Mutations in a nanobody designed against a Ruminococcus conserved domain protein

Target sequence (possibly one domain of the full protein): MKKRKFTLKTEFGAEKVKFAISEYLESFIPGGGLYLGLMSWDEDLGCWTSYCDVSTNLPETSFLHVPPENAIYIRDDKYWYPALKEILTDEKLAFPTNRKLSSGYCTYDEWILSDKLKEIAEEIE

Starting nanobody (VHH) sequence: QVQLQESGGGLVQPGGSLRLSCAASGSISSVTLYGWYRQPPGKQREWVATIFRDDTTYYADSVKGRFAISRDNAKNTVYLQMNDLKPEDTAVYYCNAYSTTSDSWGQGTQVTVSS

Residues are numbered sequentially along each chain, not by an antibody scheme. The site comprised a target strand bearing A94, F95 and P96, a nearby helix bearing K85, E86, T89 and D90, and loop residues including K92, T97, N98 and S114. In the starting design, binder L33, W47, T50, F52 and Y58 surrounded target F95, while binder Y37 and W105 lay against target N98.

All complexes were modeled, and every binding outcome is a prediction from those models, not a measurement. Each candidate was made by mutating the current lead, initially the starting nanobody, and was compared with it.

(1) L33T, in CDR1, greatly reduced predicted binding. Binder L33 had rested on target F95, and with threonine the nanobody could not be placed reliably. The shorter, more polar side chain probably covered the aromatic ring poorly. L33 was retained.

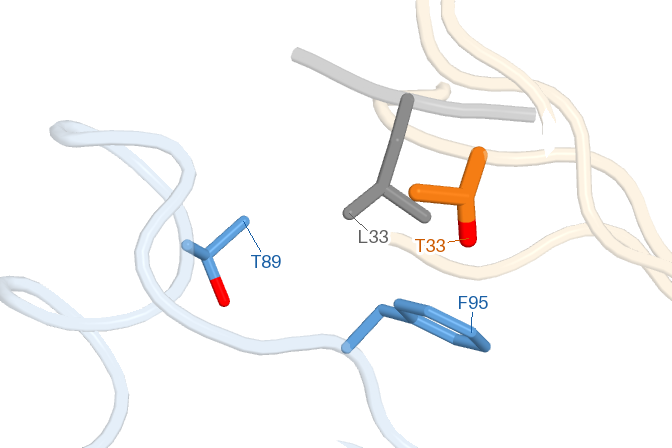
Binder L33T beside target T89 and F95, with the old side chain in gray, the new one in orange and target residues in blue. Here and below, any dashes link polar atoms that lie close in one sampled model; the text goes by what most predictions agree on, which may be fewer bonds.

(2) T32S/Y58H, in CDR1 and CDR2, was computed to be highly unfavorable. Binder T32 had only grazed target T89 and D90, whereas binder Y58 had packed against target F95 and S114. The modeled pose became uncertain. Losing the tyrosine seemed the likelier cause, but the mutations were not separated, and neither was kept.

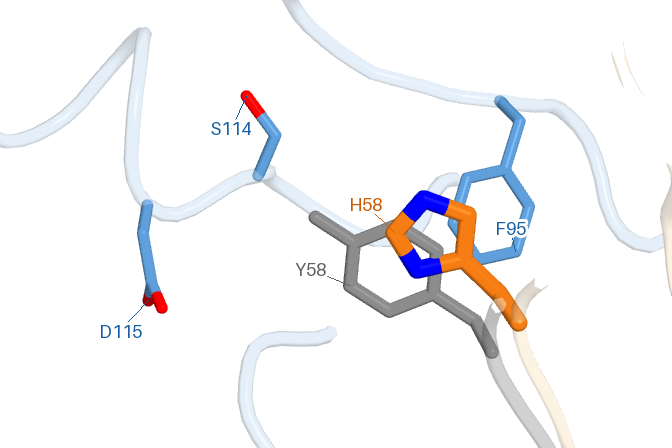
Binder Y58H with target F95, S114 and D115.

(3) F52W/Y98W, in CDR2 and CDR3, greatly improved predicted binding. Binder W52 kept the phenylalanine's contacts with target K92 and F95 and also reached T89 and A94. Binder W98 still touched target T89 and extended to P96 and W111. Binder Y37 moved its hydrogen bond from the backbone of target P96 to that of T97, and new hydrogen bonds joined binder N96 to target N98 and binder T100 to target E86. The broader indole rings plausibly buried more surface between helix and strand, although their individual contributions were unresolved. This candidate became the current lead.

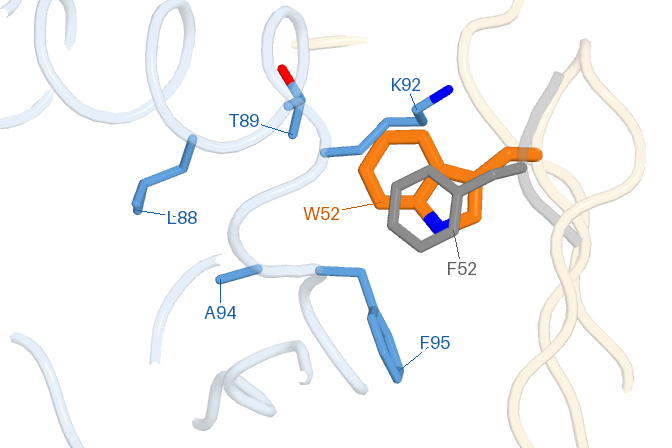
Binder F52W with target L88, T89, K92, A94 and F95.

(4) T100S, in CDR3, improved predicted binding. The threonine had touched target K85 and E86 and hydrogen-bonded to E86, whereas serine only packed against E86. Elsewhere, binder L33 reached target T89, binder Y58 formed a hydrogen bond to the backbone of target D115, and binder Y37 returned to the backbone of target P96. The bond between binder N96 and target N98 was lost. The local contacts did not explain the gain, which may have come from a small resettling of the interface. S100 was carried forward.

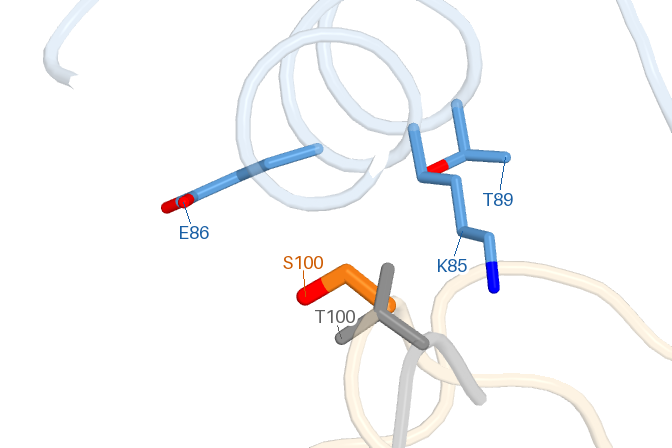
Binder T100S with target K85, E86 and T89.

(5) D103N, also in CDR3, was computed to be favorable. The aspartate had scarcely met target N98, but asparagine hydrogen-bonded to it, and binder N96 regained its own bond to that residue. An amide can donate as well as accept hydrogen bonds and is less costly to bury than a carboxylate, which may explain the preference. The mutation joined the current lead.

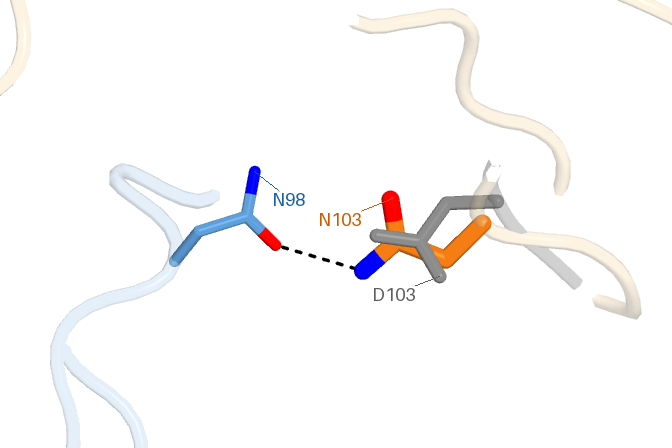
Binder D103N with target N98.

(6) With Y58R, predicted binding was sharply reduced. Arginine still touched target F95 but lost the tyrosine's contact with S114 and its hydrogen bond to the D115 backbone. Binder L33 also left target F95, and binder W52 left target A94. A flexible, charged chain apparently could not replace the rigid ring, and Y58 was kept.

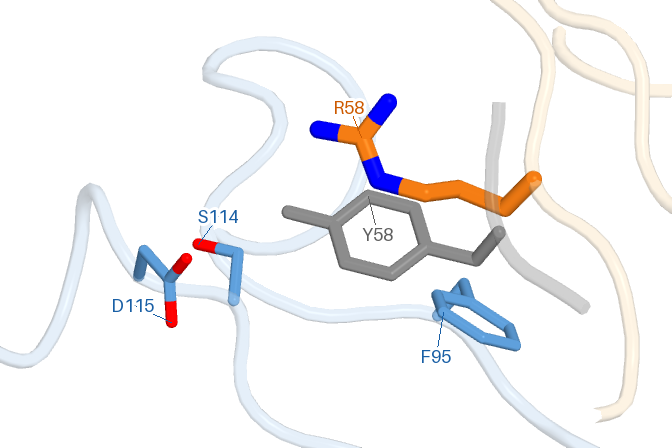
Binder Y58R with target F95, S114 and D115.

(7) Y58F was computed to be strongly unfavorable. Phenylalanine remained on target F95 but engaged neither S114 nor D115. Binder L33 and T50 both lost contact with target F95, although binder T32 reached target T89. Because only the hydroxyl had been removed, its hydrogen bond probably helped hold the surrounding residues in place. The current lead stood.

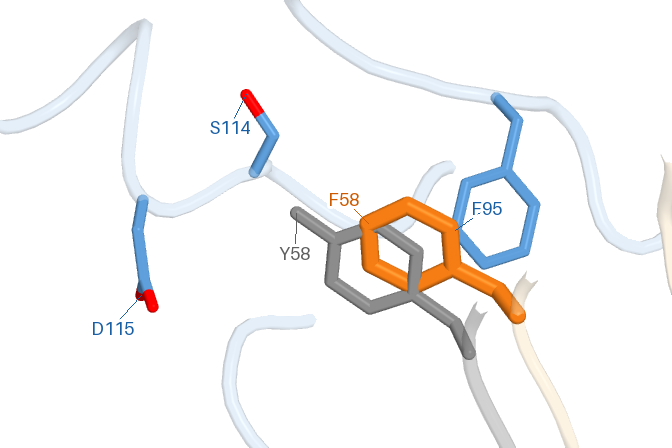
Binder Y58F with target F95, S114 and D115.

(8) T32V left predicted binding essentially unchanged. Valine packed against target T89, where threonine had only brushed T89 and D90. The two side chains are similar in size and shape, and the added nonpolar contact seemed to matter little at this peripheral position. The mutation was not adopted.

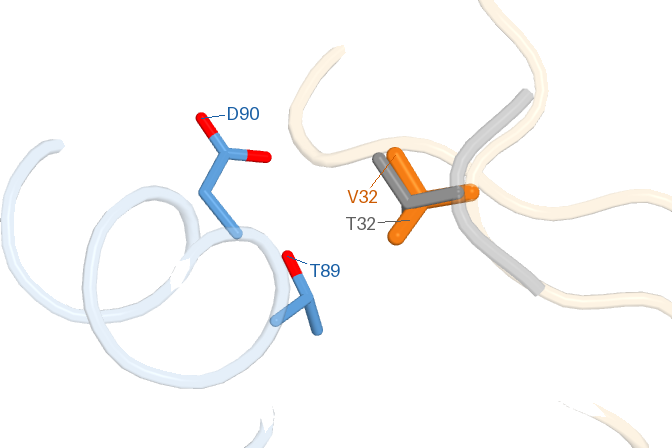
Binder T32V with target T89 and D90.

(9) T50G/S100Y, in CDR2 and CDR3, caused a large reduction in predicted binding. Glycine gave up nearly all of the threonine's contact with target F95. Binder Y100 touched target E86 but not K85, which serine had reached in the current lead. Binder L33 shifted from target T89 to P96, binder T56 met target K92, and binder Y58 lost its bond to target D115. A gap beside F95 or excess bulk against the helix could have been responsible. Both mutations were discarded.

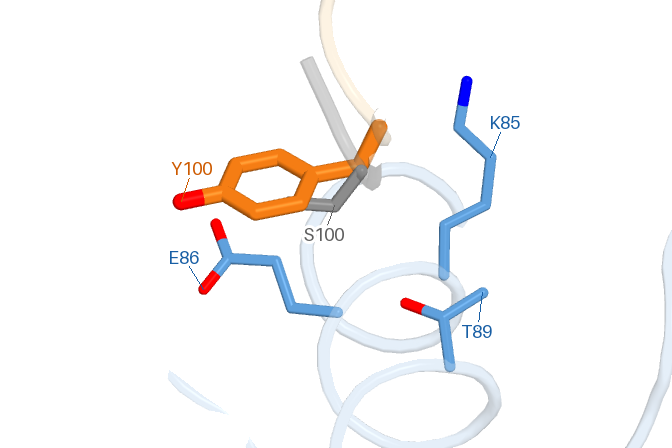
Binder S100Y with target K85, E86 and T89.

(10) For W52I/Y58K, both in CDR2, the computed effect was highly unfavorable. Binder W52 had spanned target T89, K92, A94 and F95, and binder Y58 had linked target F95 with S114 and D115. No dependable pose was obtained without them. Removing both rings probably left F95 poorly enclosed, though the loss could not be apportioned. The current lead was retained.

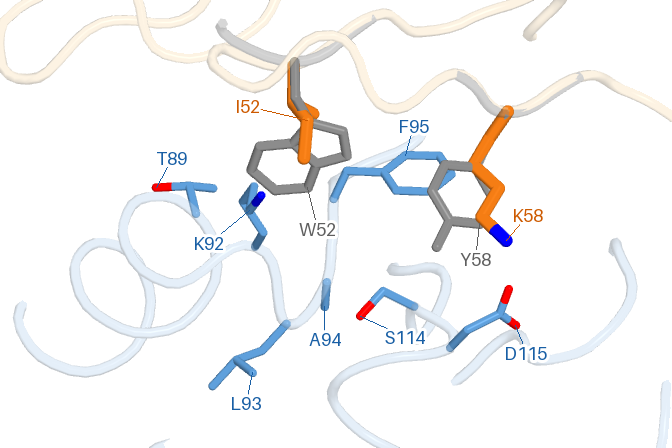
Binder W52I/Y58K, overlaid on the earlier design's pose, with target T89, K92, L93, A94, F95, S114 and D115.

(11) T32L reduced predicted binding. Leucine packed against target T89, which threonine had hardly touched, but neighboring binder L33 lost both T89 and F95, and binder S100 lost target K85. Since valine had been tolerated, the longer side chain may have displaced more useful contacts. T32 remained.

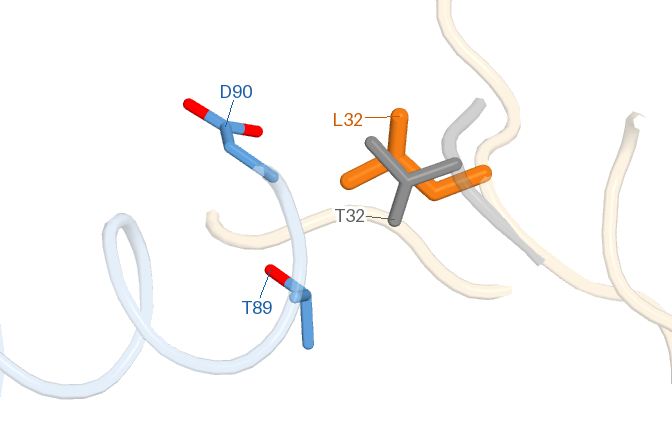
Binder T32L with target T89 and D90.

(12) Predicted binding was greatly reduced by W52T. The tryptophan's packing across target T89, K92, A94 and F95 gave way to an uncertain pose. This single mutation suggested that a small polar residue could not fill the space occupied by the indole. W52 was kept.

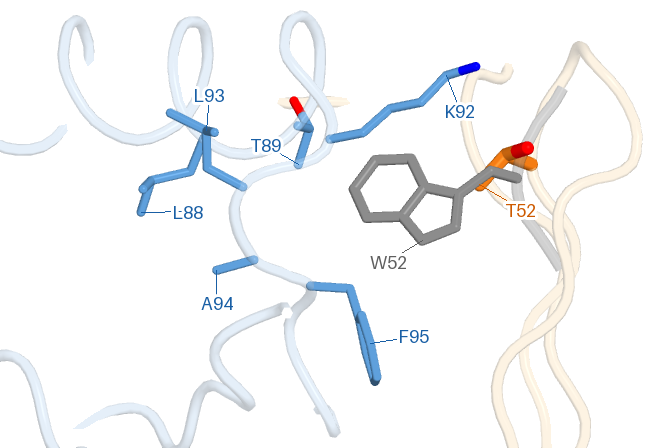
Binder W52T with target L88, T89, K92, L93, A94 and F95.

(13) L33I/T56F, in CDR1 and CDR2, was computed to be very unfavorable. Binder I33 held target T89 but lost F95, while binder F56 packed on target K92, which threonine had barely reached. Binder T50, W52 and D54 lost target F95, A94 and K92, respectively, and binder Q44 formed hydrogen bonds to target H65 and R99. The nanobody appeared to have shifted, perhaps through isoleucine's different branching or crowding by the new ring. Neither mutation was taken forward.

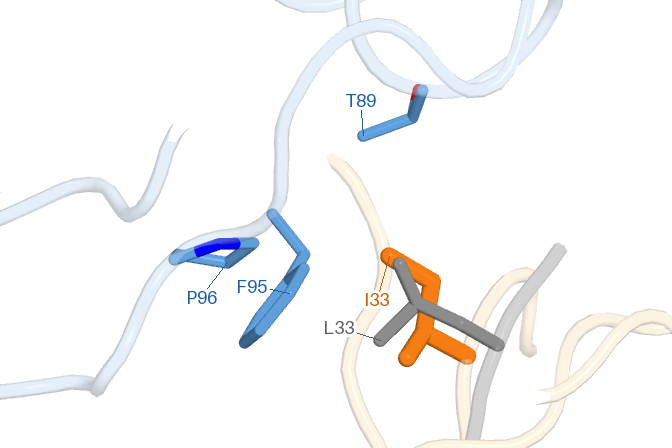
Binder L33I with target T89, F95 and P96.

(14) N96H, in CDR3, markedly reduced predicted binding. Binder N96 had hydrogen-bonded to target N98, but histidine made only marginal contact. Binder N103 also lost its bond to target N98, and binder S100 left target K85. The bulkier imidazole probably disrupted a closely fitted group of amides, and the asparagine was retained.

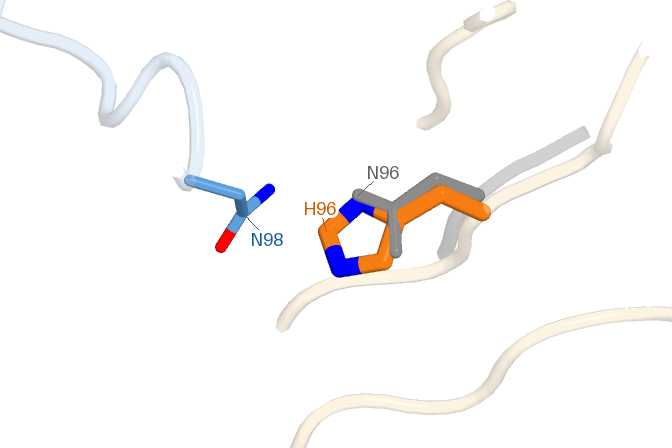
Binder N96H with target N98.

(15) Y58L had a large unfavorable effect on computed binding. Leucine kept contact with target F95 but not S114 or D115. Binder L33 lost target F95, and binder W47 lost target T97 and I112. Binder T56 reached target K92, and binder S100 gained hydrogen bonds to target K85 and E86, evidently without compensating. Nonpolar character alone seemed insufficient at position 58, and the current lead was kept.

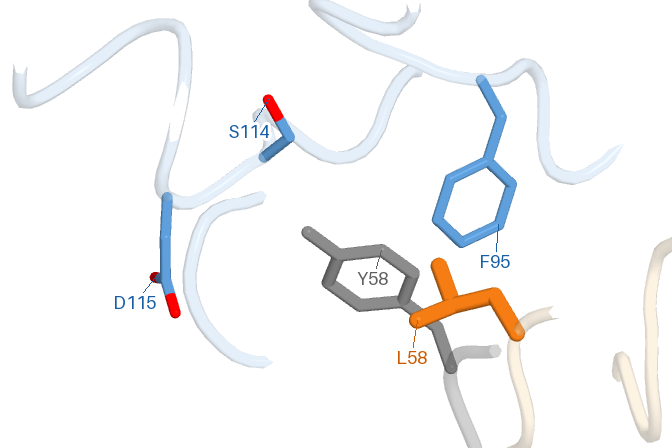
Binder Y58L with target F95, S114 and D115.

(16) Y58N reduced predicted binding by a wide margin. Asparagine touched target F95 but, although capable of hydrogen bonding, was presumably too short to reach S114 and D115. Binder L33 moved from target T89 and F95 to P96, and binder Q44 met target L64. The mutation was not kept.

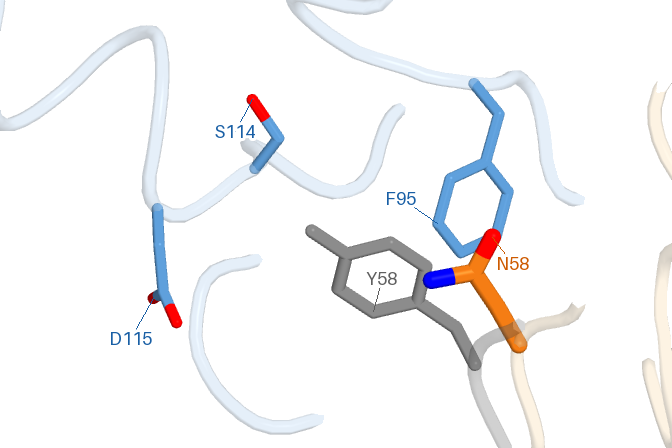
Binder Y58N with target F95, S114 and D115.

The best design overall was candidate 5, carrying F52W/Y98W/T100S/D103N. Its interface was modeled with confidence, and its predicted binding was greatly improved over the start.

Final sequence: QVQLQESGGGLVQPGGSLRLSCAASGSISSVTLYGWYRQPPGKQREWVATIWRDDTTYYADSVKGRFAISRDNAKNTVYLQMNDLKPEDTAVYYCNAWSSTSNSWGQGTQVTVSS

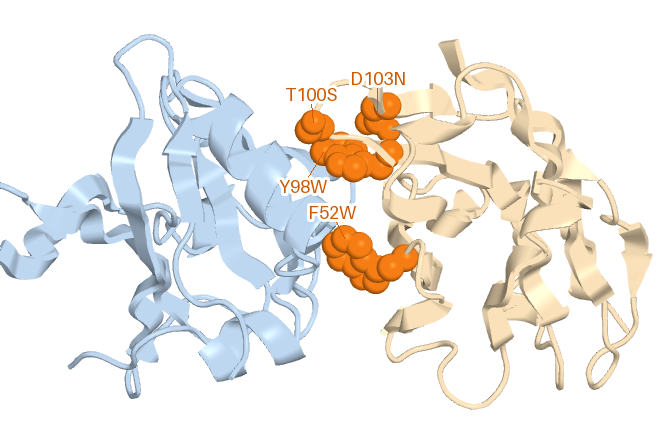
The final complex, with the target in pale blue, the binder in pale orange and side chains that differ from the start as orange spheres.

The predictions favored a binder that enclosed target F95 with L33, W47, T50, W52 and Y58. Position 33 favored leucine over threonine. Position 58 favored tyrosine over every alternative tried, probably because it combined a ring for F95 with a hydroxyl that reached the D115 backbone. Tryptophans at binder positions 52 and 98, introduced together, bridged the target's helix and strand.

Around target N98, the models favored neutral amides at binder positions 96 and 103, alongside framework Y37 and W105. Small residues suited the helix edge, with serine at binder position 100 and threonine or valine at 32. Binder D54 formed a salt bridge with target K92, and binder D61 lay near the like-charged target E69, but neither position was varied. The predictions argued against shrinking the side chains around target F95, removing the hydroxyl of binder Y58, and adding bulk at binder positions 32 or 96. New peripheral contacts did not offset lost packing on target F95.